# Fitting a minibinder to the helical face of a DUF309 protein

The site on this DUF309 domain-containing protein from Chloroflexota posed a problem of mixed chemistry. Its helices displayed tryptophan, leucine, valine and methionine among glutamates, arginines and other polar residues. Covering nonpolar side chains is generally favorable, but doing so can strip water from their charged neighbors, which then need new partners.

The target sequence: MLTADCKGKPSTLALKGIELFNRQEFFEAHEELEHAWNEEPGPARELYRGILQVAVAYLQVTRQNYNGALKMFLRMRQWLDPLPDKCRGVDVAQLRADALAARAELERLGPERIGEFDRGLFKPLVIGDS

The starting minibinder, 94 residues long: MDEEKIEELKEKLEYGLDNVDKVDPIDIFDTFEEDEFEEAVKIAKEFAKEIAKDVKDPKEKLKKLKFIKFFLLYAGIKEDEELEKLLEKAKKEQ

Backbone model:
Amino acid sequence: MLTADCKGKPSTLALKGIELFNRQEFFEAHEELEHAWNEEPGPARELYRGILQVAVAYLQVTRQNYNGALKMFLRMRQWLDPLPDKCRGVDVAQLRADALAARAELERLGPERIGEFDRGLFKPLVIGDS
Amino acid sequence: MDEEKIEELKEKLEYGLDNVDKVDPIDIFDTFEEDEFEEAVKIAKEFAKEIAKDVKDPKEKLKKLKFIKFFLLYAGIKEDEELEKLLEKAKKEQ
């Protein structure tokens, strides 16, 4: 059951991916989180997929790929929304809010102004006690 | 979907697969429309089988199979057992 599997902390691989995410190394973060997802046997693996998809959306923004970023922001909802608000110490509610804020700014700028995107909106993941 | 359209989808995927060091699967995935997704997944899975059989260099094979894995992940595929077996075999060949 997902709620029960969300107790504890992220795996070692997932923690490495989160560190990369928090340094805004989004390509490397997504690779490490994919490893973490592959190795996680329980349903909380979807936490790592959720973080992975946010990393990809942010990566596409840094590459000024407007349509790719927006498509990923939209697609991430089906994987991010079902997660508990807190899972393995990760504040998923905050992650959802941060991703929504980044998407809103992307849409406000539009494709011609994507180069003006403030990367300060790529907030670090908040991790605490589960 | 007609044959001409299917060939267009194949060409998009082939371009990414022929350029795995320079082209991200995200960028190839972005060129597909929502109604093309079901067929694109089928094509990607068939390409994985062909790559596993035909590509001789284990490092190149692994790169191309991982490209397909990321494409499928972004397409919403949770897990594909056949692709994972092909990836595992390719890792053992290194």
């Amino acid at each position: 059951m997902l709620t029960a599997d969300c107790k504890g902390k992220p795996s070692t691989l997932a923690l490495k991916g989160i560190e990369l995410f928090n340094r805004q190394e989004f390509f490397e973060a997504h690779e490490e989180l994919e490893h973490a997802w592959n190795e996680e046997p329980g349903p909380a693996r979807e936490l790592y997929r959720g973080i992975l998809q946010v990393a990809v959306a942010y990566l596409q923004v840094t590459r000024q790929n407007y349509n790719g970023a927006l498509k990923m922001f939209l697609r991430m909802r089906q994987w991010l929304d079902p997660l508990p608000d807190k899972c393995r110490g990760v504040d998923v509610a905050q992650l959802r809010a941060d991703a929504l804020a980044a998407r809103a700014e992307l849409e406000r700028l539009g494709p011609e102004r994507i180069g003006e995107f403030d990367r300060g909106l790529f907030k670090p993941l908040v991790i605490g006690d589960s | 979907m007609d044959e001409e359209k299917i060939e267009e989808l194949k060409e998009k995927l082939e371009y990414g697969l022929d350029n795995v060091d320079k082209v991200d699967p995200i960028d190839i995935f972005d060129t597909f429309e929502e109604d093309e997704f079901e067929e694109a997944v089928k094509i990607a899975k068939e390409f994985a089988k062909e790559i596993a059989k035909d590509v001789k260099d284990p490092k190149e094979k692994l790169k191309k199979l991982k490209f397909i894995k990321f494409f499928l992940l972004y397409a919403g595929i949770k897990e594909d057992e056949e692709l994972e077996k092909l990836l595992e075999k390719a890792k053992k060949e290194q």

Every structure and change in binding described here was predicted by computation, and none was measured. Each trial made one or more replacements in the parent, the best design up to that point, and only a variant that ranked higher took its place.

## The surfaces around the target's Arg75 and Trp37

Trial 1 introduced p.Phe37Ile/p.Lys66Met/p.Leu87Ile. By the model's reckoning, this variant was a far stronger binder than the starting design, and it became the parent. None of the old side chains had a steady contact with the target. Afterward, Ile37 grazed the target's Arg75 and Met66 its Asn38, while Ile87 stayed out of contact.

Elsewhere, binder Asp24 gained a hydrogen bond to target His30 but approached the like charge of target Glu34. Binder Tyr74 settled against target Leu52, and binder Leu73 lost a backbone hydrogen bond to target Arg49. The benefit may have come from better seating of the whole binder, though no single replacement could be credited.

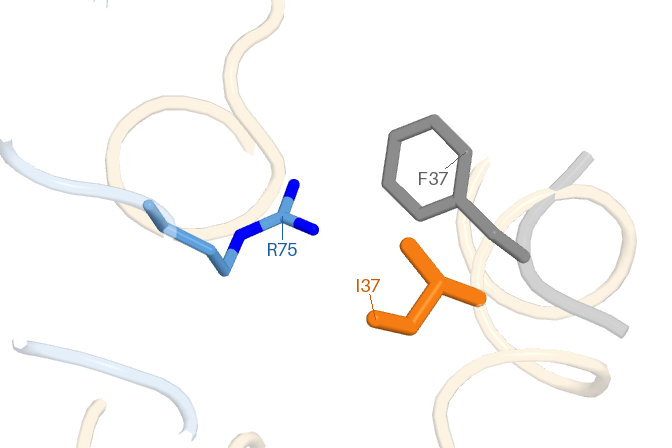
The p.Phe37Ile replacement beside target Arg75, with the old side chain in gray, the new one in orange and the target in blue. Dashes in these pictures mark polar contacts in a single prediction; the description keeps to bonds found in a majority of the models.

Trial 2 combined p.Phe29Trp/p.Leu73Gln/p.Gly76Leu, and the design ended up with far worse predicted binding. In the parent, Phe29 had rested on the target's Lys71 and Arg75, Leu73 had covered its Trp37 and Arg49, and Gly76 had skimmed its Arg49, Arg75 and Trp79. The variant could not be placed reliably, and this trial alone could not apportion the loss.

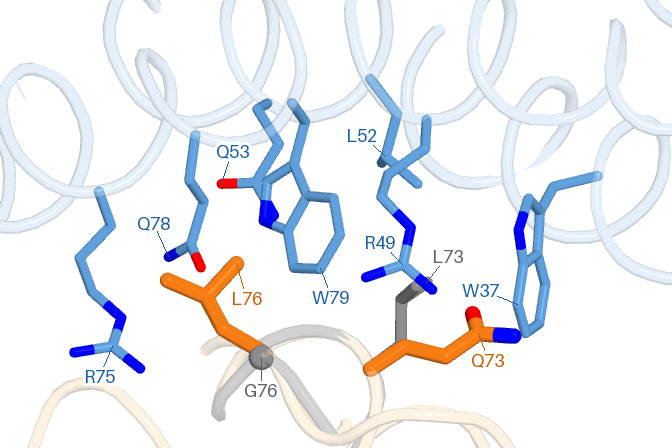
The p.Leu73Gln/p.Gly76Leu replacements laid onto the parent's pose, near target Trp37, Arg49, Arg75 and Trp79.

Taken alone, p.Phe70Arg in trial 3 was expected to make binding far less tight. The parent's Phe70 had lain across the target's Glu34, His35, Trp37 and Asn38, whereas the variant yielded no trustworthy binding arrangement. Arginine can pair with a glutamate, but a flexible, charged chain was probably a poor substitute for a broad nonpolar ring.

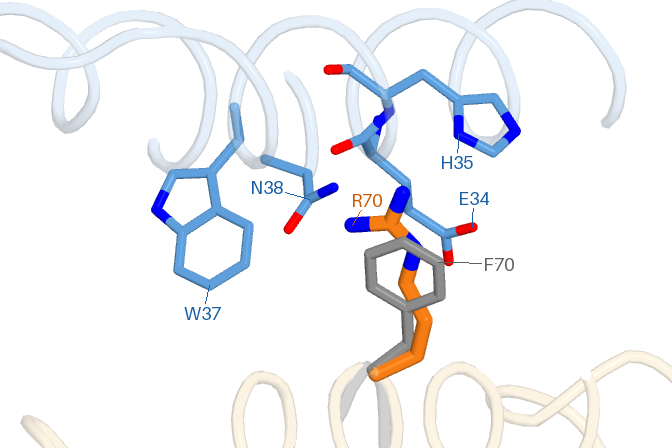
The p.Phe70Arg replacement laid onto the parent's pose, with target Glu34, His35, Trp37 and Asn38.

Trial 4 made p.Phe29Trp by itself, and the model judged the variant a weaker binder than the parent. Like phenylalanine, tryptophan lay against the target's Lys71 and Arg75, with a backbone hydrogen bond to Lys71. It also reached target Met72, but binder Tyr74 lost its backbone hydrogen bond to Arg75, so the larger ring may have disturbed the fit nearby. The loss was milder than in trial 2, suggesting that one or both of the other replacements had contributed there.

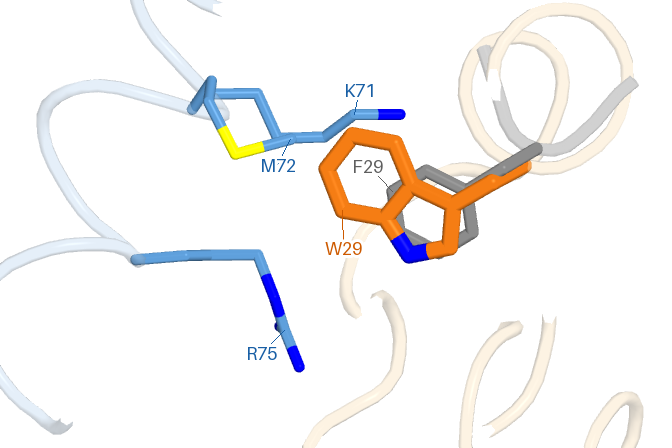
The p.Phe29Trp replacement with target Lys71, Met72 and Arg75.

As for p.Tyr74Ala in trial 5, predicted binding came out far worse. The tyrosine had hydrogen-bonded to target Glu34, nestled against target Leu52 and Val56, and made a backbone hydrogen bond to target Arg75. With alanine, the binder sat differently and this position only brushed the target's Leu74. Tyrosine apparently suited the mixed surface, offering a ring to the nonpolar residues and a hydroxyl to the acid.

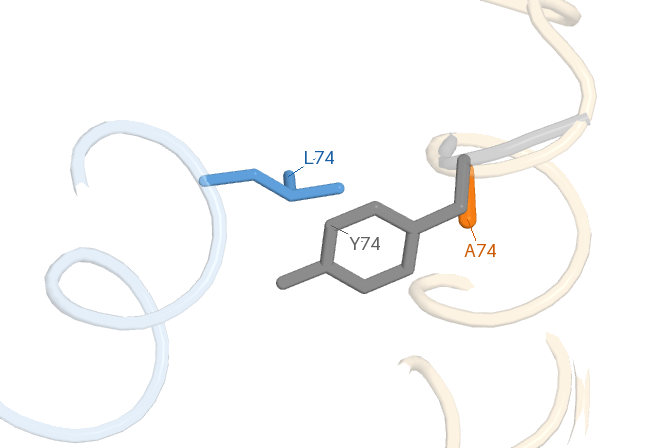
The p.Tyr74Ala replacement near target Leu74, with the parent laid onto the new pose.

Taken together, p.Asp27Tyr/p.Ala75Asp/p.Ile77Glu in trial 6 gave a variant expected to bind far less tightly than the parent. Binder position 27 lost its salt bridge to target Arg63, and position 75 its backbone hydrogen bond to target Arg75. Where Ile77 had lightly touched the target's Arg49, Glu77 met its Leu74 and paired with its Arg103.

Binder Asp30 also gained a salt bridge to target Lys71, but binder Phe29 stopped resting on that lysine, and binder Tyr74 lost its packing with target Val56 and its backbone bond to Arg75. The new charge pairs seemingly could not repay the disruption.

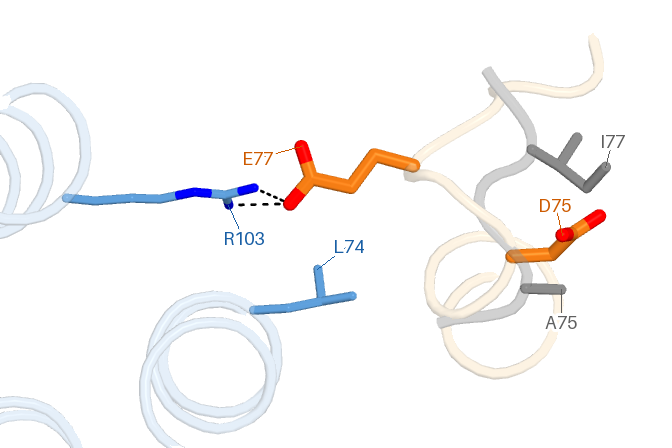
The p.Ala75Asp/p.Ile77Glu replacements with target Leu74 and Arg103, the parent laid onto the new pose.

## Binder helix 4 opposite Trp37

Trial 7 introduced p.Lys69Tyr, which the model reckoned a far weaker binder than the parent. Lys69 had lain along the target's Trp37 and hydrogen-bonded to its Asn38, although it sat near the positive charge of target Arg45. No dependable pose emerged for the variant. Lysine's slender chain and polar tip were probably worth more than any relief from repulsion.

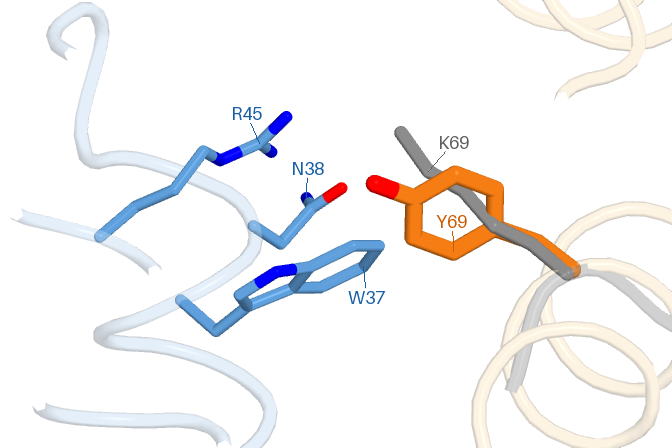
The p.Lys69Tyr replacement laid onto the parent's pose, with target Trp37, Asn38 and Arg45.

With p.Phe70Met in trial 8, the design ended up binding far worse in the model. Methionine kept the contact with target Glu34 but gave up those that phenylalanine had made with His35, Trp37 and Asn38. Being nonpolar was apparently not enough here without the breadth of a ring.

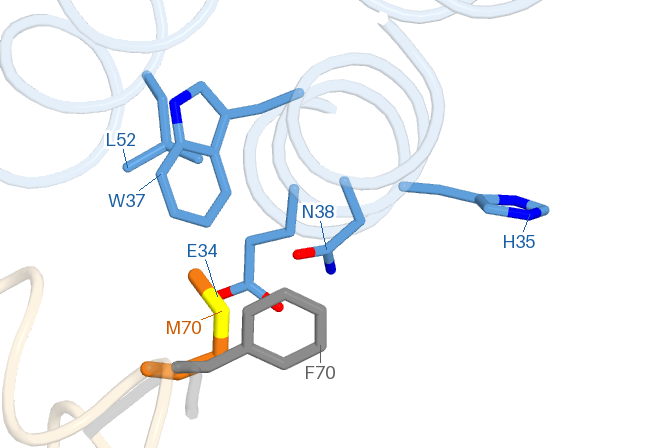
The p.Phe70Met replacement among target Glu34, His35, Trp37, Asn38 and Leu52.

On its own, p.Leu73Glu in trial 9 was predicted to loosen binding greatly. Leucine had fitted against the target's Trp37 and Arg49, and the glutamate variant could not be positioned with confidence. Despite the nearby arginine, the likely difficulty was the cost of removing water from a carboxylate at a spot suited to hydrocarbon.

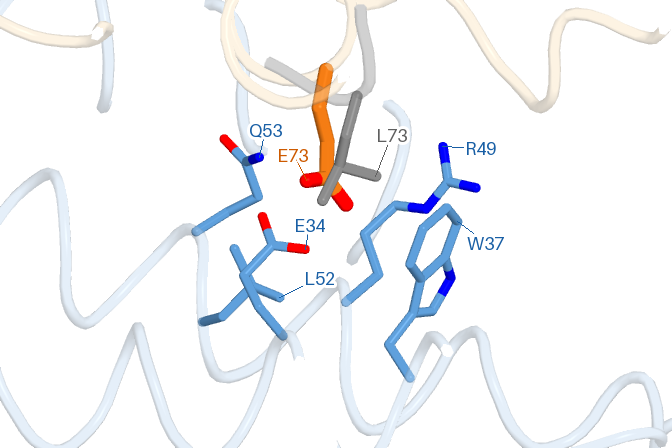
The p.Leu73Glu replacement with target Glu34, Trp37, Arg49, Leu52 and Gln53.

## Binder helix 2 and its flanking loops

Trial 10 isolated p.Asp27Tyr, and the variant was modelled as a weaker binder than the parent. The salt bridge to target Arg63 gave way to packing against that arginine and target Phe27, while binder Tyr74 lost contact with target Val56. A complementary charge seemed to serve this position better than added aromatic surface.

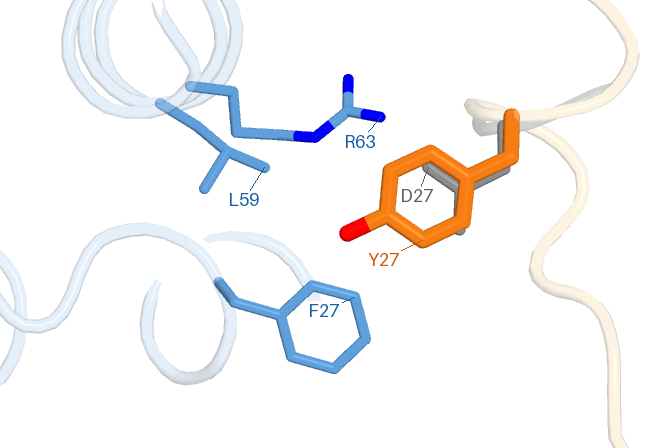
The p.Asp27Tyr replacement with target Phe27, Leu59 and Arg63.

As for p.Phe32Gln in trial 11, computed binding was far worse. Both residues made a backbone hydrogen bond to target Lys71, so the contacts did not explain the result. One possibility was that phenylalanine supported the binder's own fold around this loop.

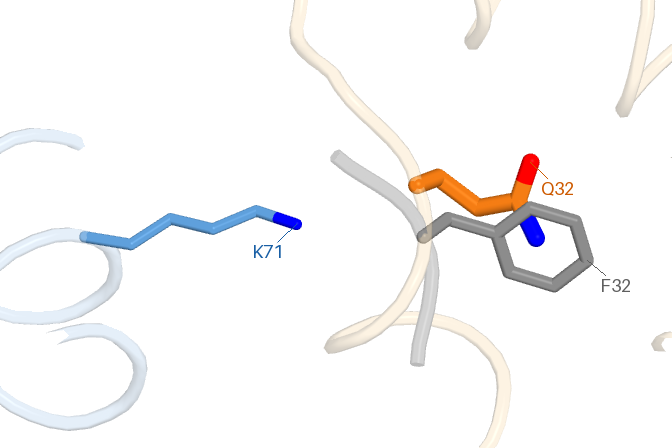
The p.Phe32Gln replacement beside target Lys71.

By itself, p.Asp24Asn in trial 12 was expected to leave the binder holding the target far less tightly. Asparagine still rested on the target's Phe27 and escaped aspartate's repulsion from its Glu31 and Glu34, but the hydrogen bond to its His30 disappeared. Target Arg75 also lost its packing with binder Phe29 and its backbone bond with binder Tyr74. A carboxylate is a stronger hydrogen-bond acceptor than an amide, which may have outweighed the acidic surroundings.

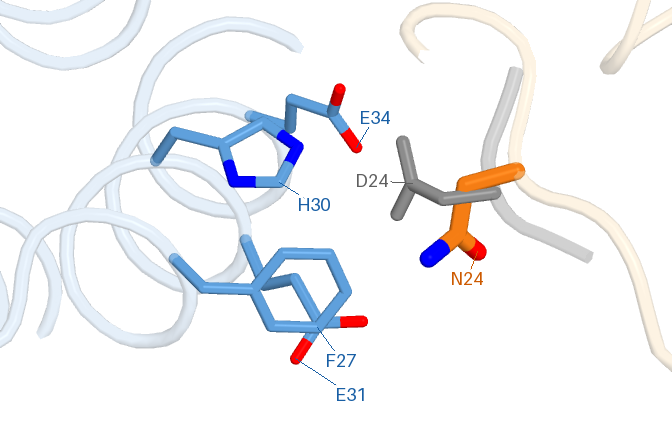
The p.Asp24Asn replacement with target Phe27, His30, Glu31 and Glu34.

## Binder helix 4 and the adjoining loop

Trial 13 made p.Leu72Met. By the model's reckoning, this variant was a stronger binder, and it became the parent. Neither leucine nor methionine at this helix 4 position touched the target steadily, leaving the gain unexplained by contacts. The more flexible methionine might have eased packing within the binder.

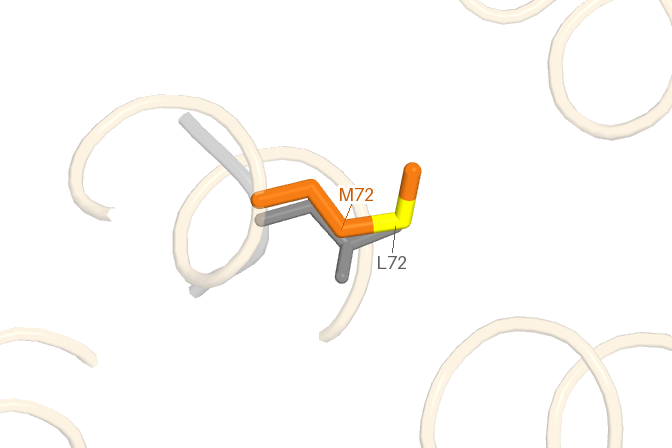
The p.Leu72Met replacement, with no target residue close enough to be drawn.

With p.Lys69Ser in trial 14, predicted binding ended up worse than the new parent's. Serine only grazed target Trp37 and lacked lysine's hydrogen bond to target Asn38. Binder Lys78 gained contact with target Trp79, but binder Phe70 came away from Asn38 and binder Glu79 lost its salt bridge to target Arg45. Serine was probably too short to do lysine's work.

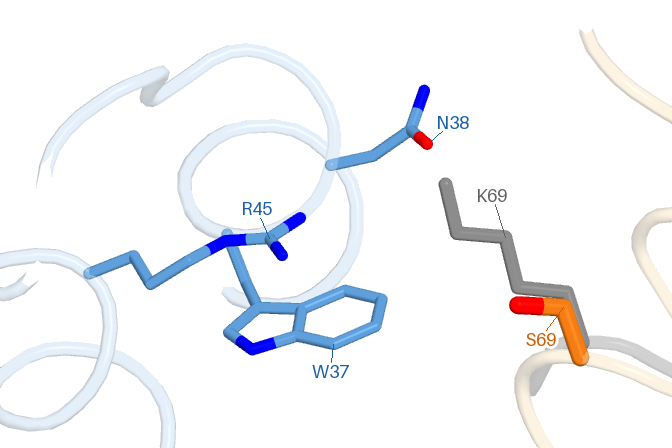
The p.Lys69Ser replacement with target Trp37, Asn38 and Arg45.

Taken alone, p.Phe70Ser in trial 15 was computed to make binding much less tight. The ring's packing against target Glu34, Trp37 and Asn38 was exchanged for a hydrogen bond to that glutamate. Binder Leu73 now touched the same glutamate, and binder Asp24 no longer lay close to it. Binder Tyr74 gained a hydrogen bond to target His30 but lost its backbone bond to Arg75. As with arginine and methionine, the missing ring was the likeliest cause.

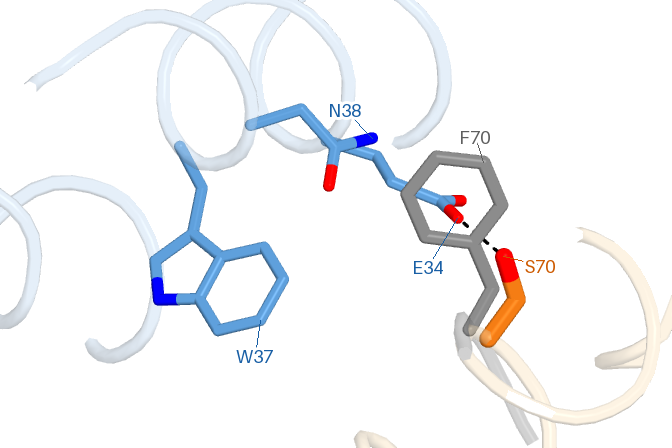
The p.Phe70Ser replacement with target Glu34, Trp37 and Asn38.

Trial 16 introduced p.Ile77Ala, which the model rated a stronger binder than the parent, and it was carried forward. Isoleucine had made a backbone hydrogen bond to target Arg49, whereas alanine had no lasting contact. Meanwhile, binder Tyr74 gained packing against target Glu34. A smaller loop residue may have let the neighboring helix settle more closely.

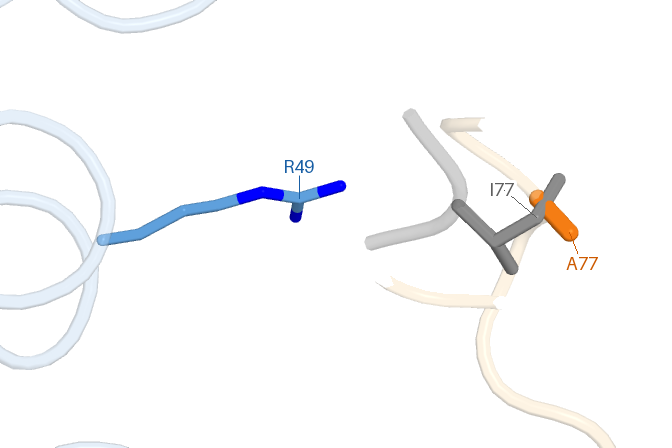
The p.Ile77Ala replacement near target Arg49.

Trial 17 applied p.Lys69Tyr to this updated parent, and modelled binding came out far worse. Tyrosine kept lysine's contact with target Trp37 but not its hydrogen bond to Asn38, which binder Phe70 also stopped touching. Binder Tyr74 reached the target's Met72 while losing its packing on target Glu34 and its backbone bond to Arg75. Together with trials 7 and 14, this suggested that the position needed lysine's reach and hydrogen-bonding geometry.

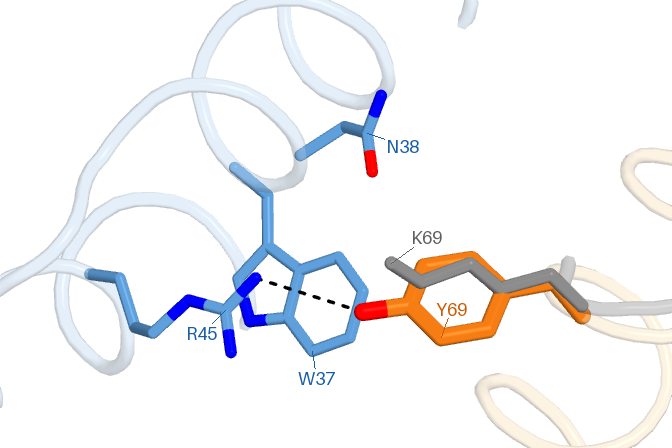
The p.Lys69Tyr replacement with target Trp37, Asn38 and Arg45.

## The interface as a whole

The best design was the variant from trial 16, carrying p.Phe37Ile/p.Lys66Met/p.Leu72Met/p.Ile77Ala/p.Leu87Ile. It was predicted to bind far better than the starting design, and its interface was modelled with confidence.

Its sequence: MDEEKIEELKEKLEYGLDNVDKVDPIDIFDTFEEDEIEEAVKIAKEFAKEIAKDVKDPKEKLKKLMFIKFFMLYAGAKEDEELEKLIEKAKKEQ

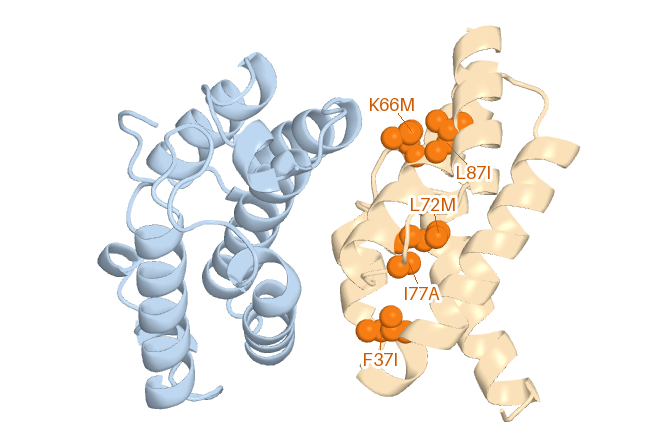
The final complex, with the target in pale blue, the binder in pale orange and the side chains that differ from the start as orange spheres.

The predictions favored an interface built on binder helix 4. They preferred a long hydrogen-bond donor at Lys69 for the target's Trp37 and Asn38, an aromatic ring at Phe70 over the same patch, and a nonpolar Leu73 against the target's Trp37, Arg49 and Leu52. Binder Tyr74 supplied both a ring for target Leu52 and Val56 and a hydroxyl for target Glu34.

Around helix 2, they favored acids at binder Asp24 and Asp27, facing target His30 and Arg63, and phenylalanine at positions 29 and 32. The binder's Glu34 and Glu79 paired with target Arg75 and Arg45, though neither was varied.

The predicted gains came from nonpolar replacements at the margins of the interface or away from it. The changes to avoid were shrinking or charging the central nonpolar and aromatic residues, enlarging Phe29, making position 32 polar, and giving up a hydrogen bond or salt bridge merely to add surface or remove a nearby like charge.